The target is Veg protein from Lactobacillales, possibly one domain of it: MPSTIDKIKSELTDNKGMPVTITTQLGRKKAKQQKGILKEVYPSVFIVELNDDTFVDRVSYSYTDVLTENIKLEFGDESVVE

The starting binder is a nanobody, with residues numbered sequentially along the chain: QVQLQESGGGLVQAGESLRLSCAASGGTLSKYDMGWFRQAPGKEREFVASIDWSSGSTYAMDFVKGRFTISRDNSKNTLYLQMNSLKPEDTAVYYCAAIRIYMSGRKLHVHAYWGQGTQVTVSS

The structures here are computed, and every effect on binding is a reasonable guess from a structure prediction model, not a measurement.

With D to M at position 52 and R to F at position 106, the binder likely ranks below the incumbent, which at this point is the starting design. D52 sits in CDR2 and only grazes the target's M1 and P2. R106, in CDR3, does more: its backbone hydrogen-bonds with the backbone of the target's F75, and its side chain lies against F75 and G76. In the mutant neither new side chain is placed reliably, so there are no new contacts to interpret. Phenylalanine gives up arginine's charge and may suit this edge poorly, but the two edits came together and the blame can't be divided. The starting design stays the incumbent.

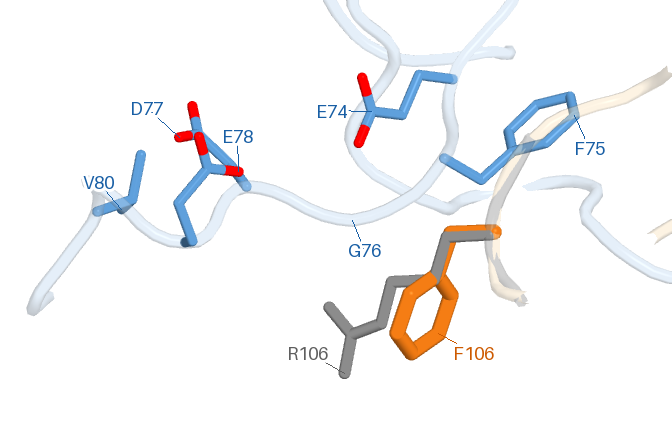
Close-up of R to F at position 106, with the old side chain in gray, the new one in orange and the target's residues, including E74, F75 and G76, in blue. Here and below, any dashes link polar atoms that lie close in one sampled model; only those that persist from model to model count as bonds in the text.

R to G at position 106 renders the binder neither more nor less potent at binding the target, according to the model. The arginine's packing on the target's F75 and G76 disappears, since glycine has no side chain to offer. What survives is the backbone-to-backbone hydrogen bond with F75. The likely reading is that this bond matters more here than the arginine side chain does. The incumbent keeps R106.

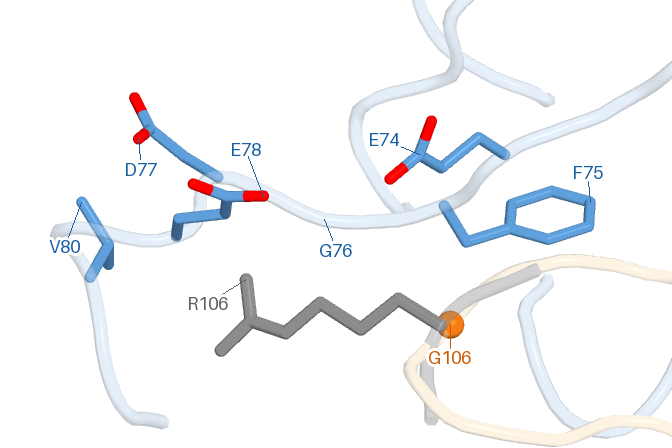
Close-up of R to G at position 106, near the target's E74, F75 and G76.

The Y to F form of the binder at position 59 is predicted to grip the target just as tightly. Y59 is a CDR2 residue that packs on the target's S3 and I5. Phenylalanine keeps the aromatic ring and loses only the hydroxyl; it still packs on S3, though the contact with I5 drops out. The hydroxyl made no hydrogen bond to the target in the incumbent, which probably explains why its loss costs so little. The incumbent is unchanged.

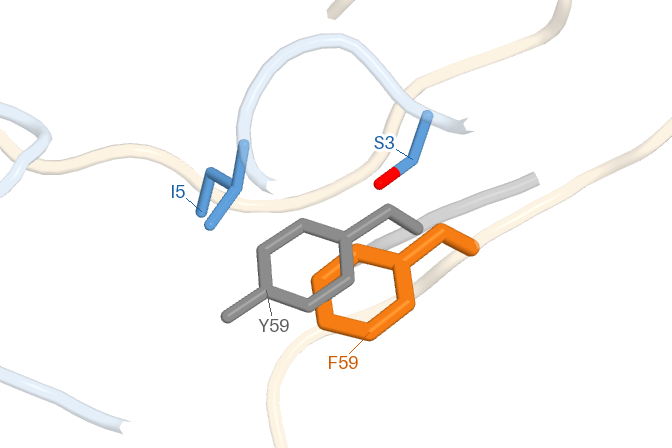
Close-up of Y to F at position 59, with the target's S3 and I5.

On the matter of S to K at position 104, binding is predicted to be unaffected. This CDR3 residue has no lasting contact with the target as serine, and none as lysine. The added positive charge apparently finds no stable partner, even on a target with many acidic residues. S104 remains in the incumbent.

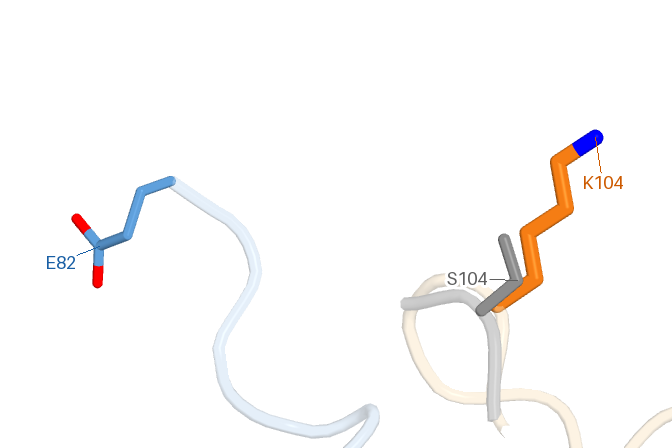
Close-up of S to K at position 104, with the target's E82.

With G to F at position 105, the binder likely ranks alongside the incumbent. G105 is next along CDR3 and also lacks a settled contact. Phenylalanine brings a large aromatic ring, yet it too finds no dependable place on the target, while the neighboring R106 loses its packing on the target's G76. Bulk and greasiness presumably help only where there is a surface to cover. G105 stays.

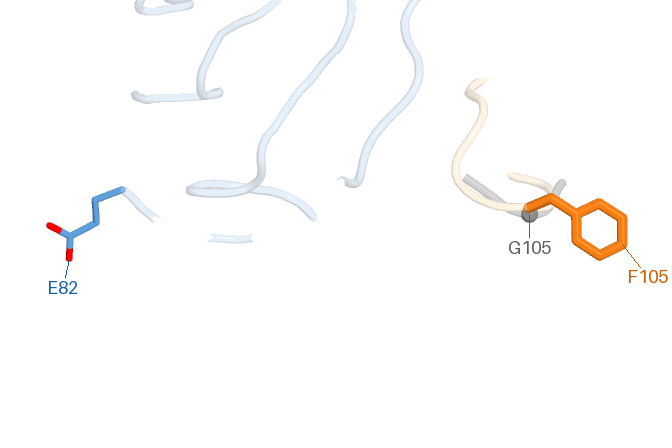
Close-up of G to F at position 105, with the target's E82.

S to A at position 55 renders the binder neither more nor less potent at binding the target, as far as the model can tell. S55, in CDR2, makes only glancing contact with the target's M1. Alanine, small and nonpolar, packs against that methionine more firmly. Elsewhere, the binder's K107 loses its packing on the target's E74. A methyl group adds little surface, so a small gain at M1 may simply be too small to show. The incumbent keeps S55.

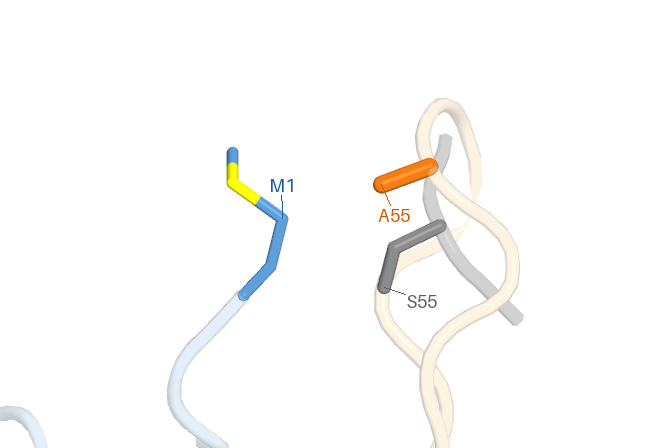
Close-up of S to A at position 55, with the target's M1.

The form of the binder with S to G at position 57 and R to T at position 106 is predicted to grip the target less tightly. S57, another CDR2 residue, lightly touches the target's M1, while R106 has the F75 and G76 contacts already described. Neither replacement is modelled with confidence. Glycine at 106 was tolerated on its own, so merely removing the arginine side chain is unlikely to be the whole story; the threonine, the edit at 57 or the pairing could each be responsible. Both edits are dropped.

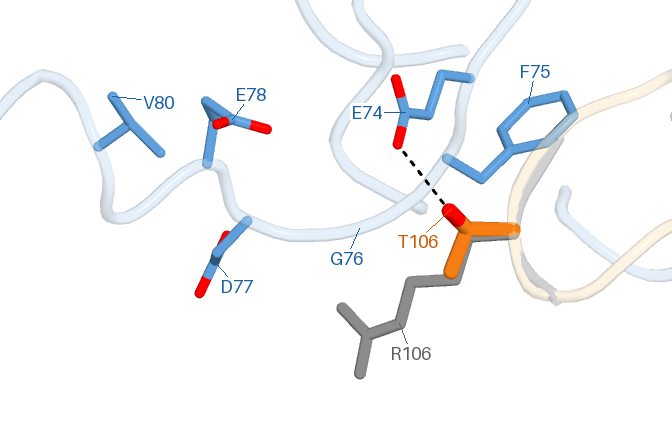
Close-up of R to T at position 106, near the target's E74, F75 and G76.

On the matter of D to G at position 52 together with R to I at position 106, binding is predicted to suffer. D52 again gives up its faint contact with the target's M1 and P2, and R106 its packing on F75 and G76. The model offers no trustworthy placement for either new residue. Isoleucine swaps a charged side chain for a purely nonpolar one, which may be a poor match for this edge, but nothing here separates it from the glycine. The incumbent is still the starting design.

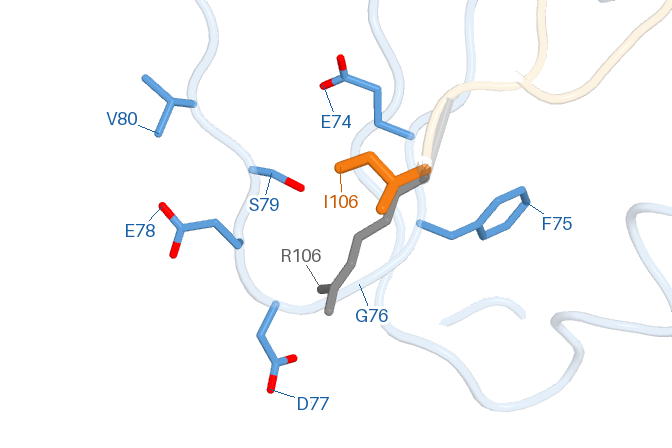
Close-up of R to I at position 106, near the target's E74, F75 and G76.

With L to I at position 108, the binder likely ranks below the incumbent. L108 is a CDR3 residue that packs on E11 in a target helix and L73 in a target strand, and its backbone hydrogen-bonds with the backbone of L73. Isoleucine is just as greasy and has the same number of atoms, but it branches closer to the backbone, and the model can't settle it. Since this edit stands alone, the drop belongs to it, and the site is probably sensitive to side-chain shape as well as to greasiness. L108 stays.

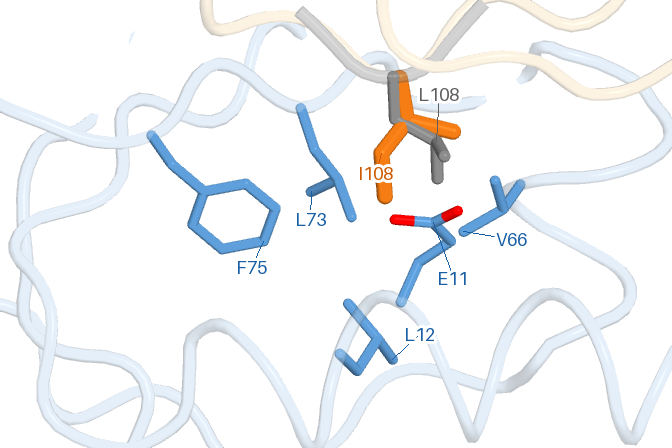
Close-up of L to I at position 108, with the target's E11, V66 and L73.

M to L at position 34 and V to A at position 110 together render the binder less potent at binding the target, by the model's estimate. M34, in CDR1, has no consistent contact with the target. V110, in CDR3, packs on the target's E69. The mutant's contacts at both positions are too uncertain to read. Alanine offers less surface than valine, which could weaken the contact near E69, but a contribution from position 34 can't be excluded. Neither edit is kept.

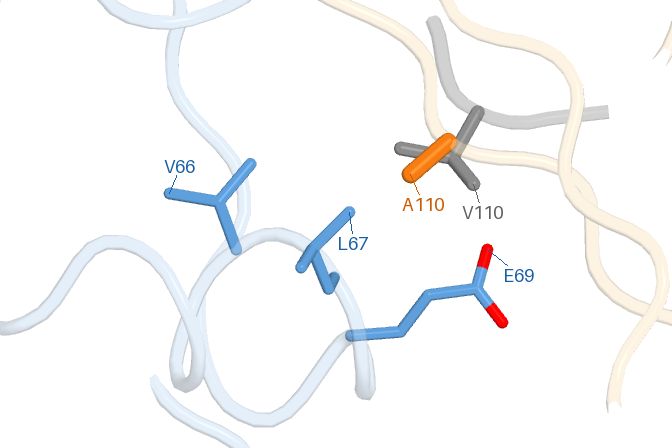
Close-up of V to A at position 110, with the target's V66, L67 and E69.

The form of the binder with D to S at position 33 and L to I at position 108 is predicted to grip the target less tightly. D33, in CDR1, is a busy residue: it hydrogen-bonds to the target's T4, packs against it and forms a salt bridge with K7. Serine has no negative charge to offer that lysine. Still, the isoleucine at 108 was already unfavorable by itself, so this mutant doesn't show how much the serine adds, and neither residue's new contacts are modelled reliably. D33 and L108 remain.

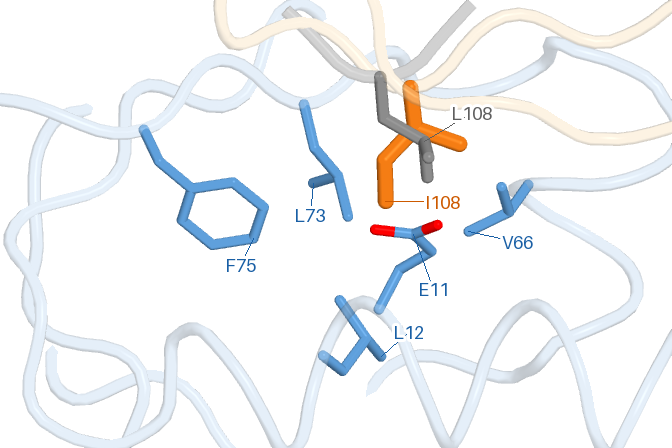
Close-up of L to I at position 108, as made alongside D to S at position 33, with the target's E11, V66 and L73.

On the matter of S to A at position 104, binding is predicted to be unaffected. Like serine and lysine before it, alanine has no stable contact with the target here. R106 loses its packing on the target's G76, without visible consequence. A side chain that meets nothing can probably be trimmed freely. The incumbent is as before.

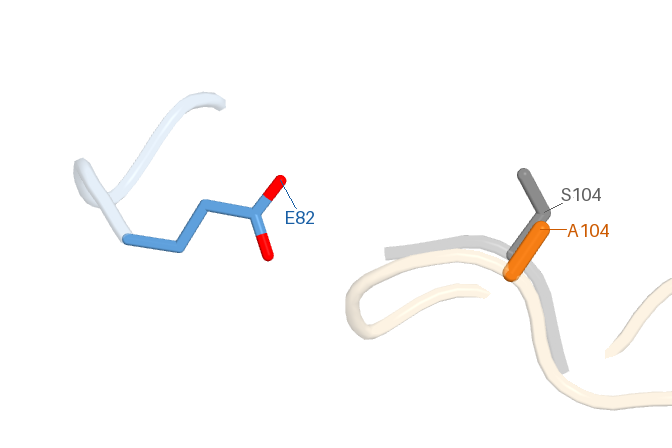
Close-up of S to A at position 104, with the target's E82.

With D to V at position 52 and S to M at position 57, the binder likely ranks above the incumbent. Where D52 and S57 only brushed the start of the target chain, V52 packs on S3 and M57 packs on M1 and S3. Nearby, D33 adds packing on K7, and S50 gains a hydrogen bond to T4. There are costs: I101 no longer packs on T4, nor V110 on E69. Nonpolar side chains probably cover this end of the target better than an acid and a small polar residue, though the two edits aren't separated. Both are carried forward.

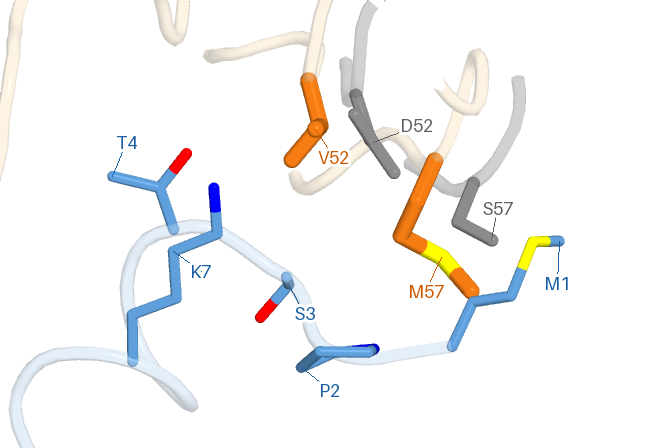
Close-up of D to V at position 52 and S to M at position 57, with the target's M1, P2, S3, T4 and K7.

R to G at position 106, now made beside V52 and M57, renders the binder far more potent at binding the target, the model predicts. The local change is the one seen before: the side chain's packing on F75 and G76 goes, and the backbone hydrogen bond with F75 stays. This time, though, other CDR3 residues gain contacts. I99 packs on the target's L67, I101 packs on K7, and the side chain of H111 hydrogen-bonds to the backbone of L67. F47 loses T64 and K107 loses E74. Removing a bulky side chain may let the loop settle better, but the contacts don't fully explain so large a gain, or why the same edit was neutral earlier. G106 joins the incumbent.

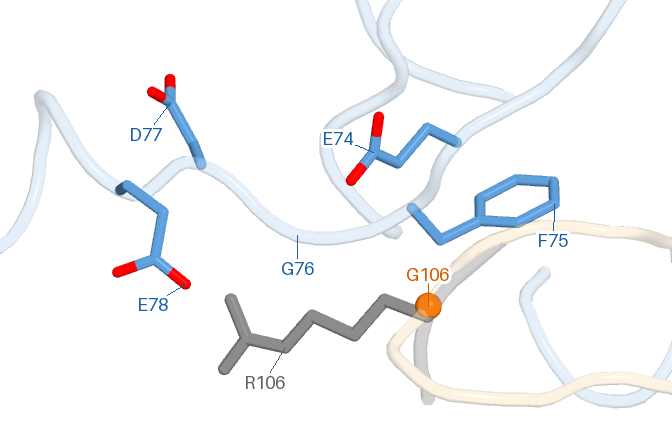
Close-up of R to G at position 106 in the binder carrying V52 and M57, near the target's E74, F75 and G76.

The L to S form of the binder at position 108 is predicted to grip the target far less tightly. The leucine's packing on the target's E11 and L73 can no longer be counted on, nor can its backbone bond with L73, because the mutant's placement is unreliable. Serine is smaller and polar, so it likely can't replace the nonpolar surface that leucine supplies. L108 stays.

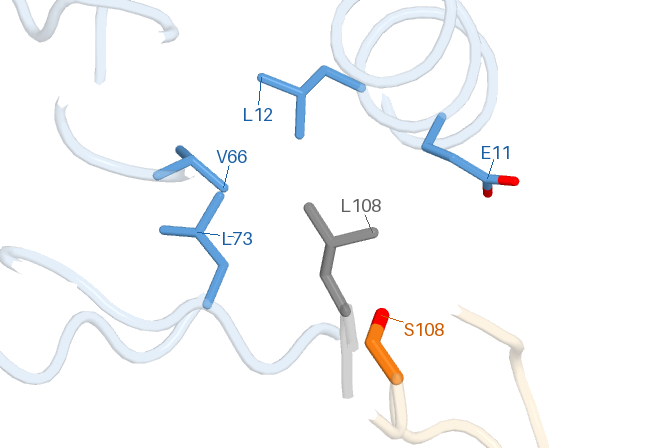
Close-up of L to S at position 108, with the variant laid onto the earlier design's pose, beside the target's E11, L12, V66 and L73.

On the matter of A to K at position 112, binding is predicted to improve. A112, near the end of CDR3, has no steady contact with the target. Lysine's side chain hydrogen-bonds to the backbone of the target's L67 and forms a salt bridge with E69. V110 now packs on V66 and E69, and M57 reaches P2. In exchange, F37 loses T68, S50 loses its packing on T4, and I101 loses K7. The simplest explanation is charge: a positive side chain meets an acidic one. K112 is carried forward.

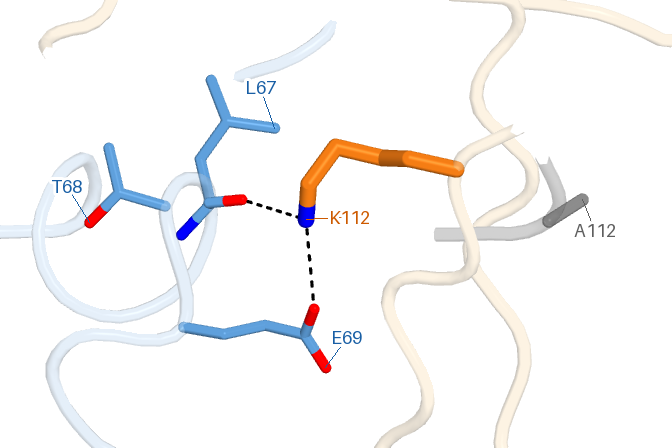
Close-up of A to K at position 112, with the target's L67, T68 and E69.

With V to I at position 52, the binder likely ranks below the incumbent. V52 packs on the target's S3 and K7; isoleucine keeps S3 but trades K7 for T4, and M57 loses its contact with P2. The added carbon is probably slightly too much bulk for this spot. V52 stays.

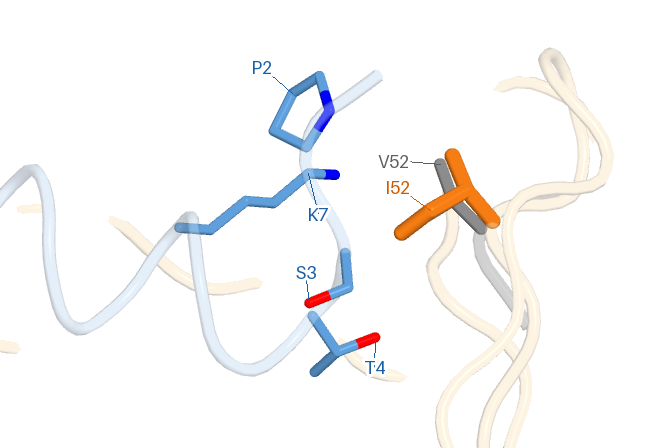
Close-up of V to I at position 52, with the target's P2, S3, T4 and K7.

I to T at position 101 and G to T at position 106 together render the binder far less potent at binding the target, in the model's view. I101 packs on the target's I8, whereas T101 packs on K7 instead. T106 keeps the backbone bond with F75 and adds side-chain hydrogen bonds to E74 and to the backbone of F75. Meanwhile M57 loses P2 and V110 loses E69. The extra hydrogen bonds evidently don't compensate; losing nonpolar contact at I8 may be part of the reason, but the edits can't be told apart. Neither is kept.

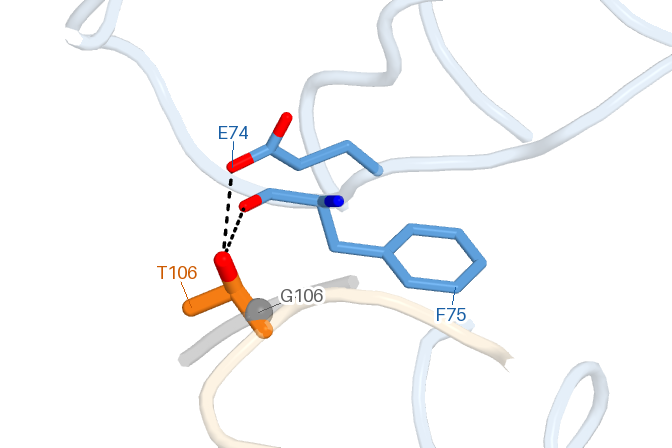
Close-up of G to T at position 106, with the target's E74 and F75.

The form of the binder with V to N at position 52 and G to R at position 106 is predicted to grip the target far less tightly. N52 hardly meets K7 and loses S3, while M57 again loses P2. R106 regains its packing on F75 and adds a side-chain hydrogen bond to that residue's backbone, on top of the retained backbone bond. More contacts at 106 thus accompany a worse prediction. Polar asparagine probably serves position 52 less well than valine, though the arginine may contribute as much. The incumbent holds.

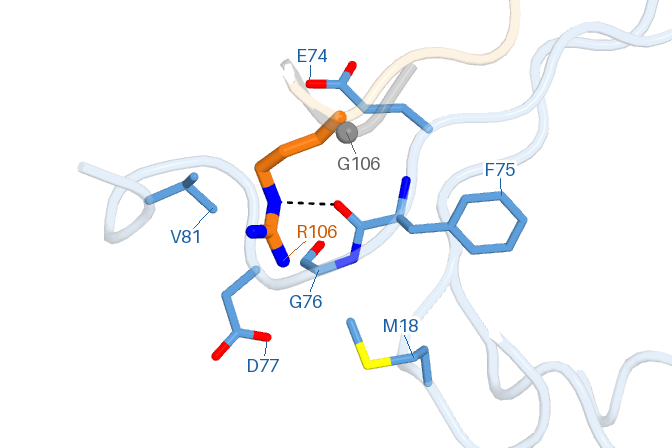
Close-up of G to R at position 106, near the target's E74, F75 and G76.

The overall best is therefore the binder carrying V52, M57, G106 and K112, predicted to be far stronger than the starting design: QVQLQESGGGLVQAGESLRLSCAASGGTLSKYDMGWFRQAPGKEREFVASIVWSSGMTYAMDFVKGRFTISRDNSKNTLYLQMNSLKPEDTAVYYCAAIRIYMSGGKLHVHKYWGQGTQVTVSS

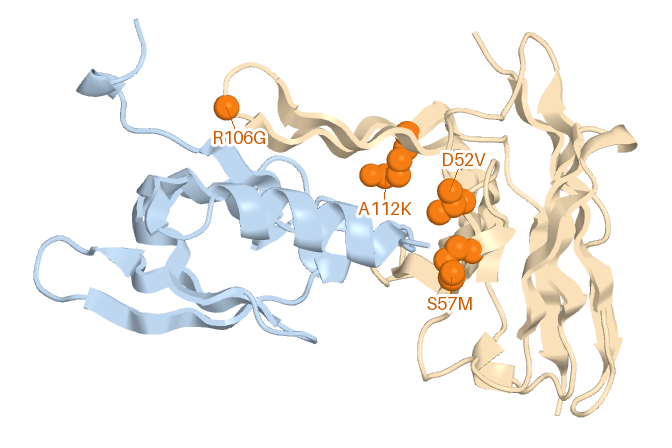
The whole final complex, with the target in pale blue, the binder in pale orange and the side chains that differ from the start as orange spheres.

What this target wants, as far as the predictions go, is a binder that covers the start of its chain with nonpolar side chains and meets its charges with opposite ones. At 52 and 57 they favor valine and methionine as a pair, against M1, P2, S3 and K7; isoleucine at 52 is already less favorable. D33 looks worth keeping for T4 and K7, although its replacement was tried only alongside another unfavorable edit. Position 108 has the clearest requirement: leucine, with neither isoleucine nor serine an adequate substitute. K112 suits E69 and the backbone of L67, and V110 beside it is best left alone, though that rests on a paired edit. At 106 the predictions favor glycine, whose backbone still bonds with F75, but its benefit depends on the rest of the binder, and the larger residues there were judged only in company. I101 is probably best kept nonpolar, with the same caution. Positions 104 and 105 reach no steady partner, and changes there, like the mild ones at 55 and 59, made no predicted difference in the starting design. The thing to avoid is judging an edit by its contact count: at 106, added contacts came with weaker predicted binding.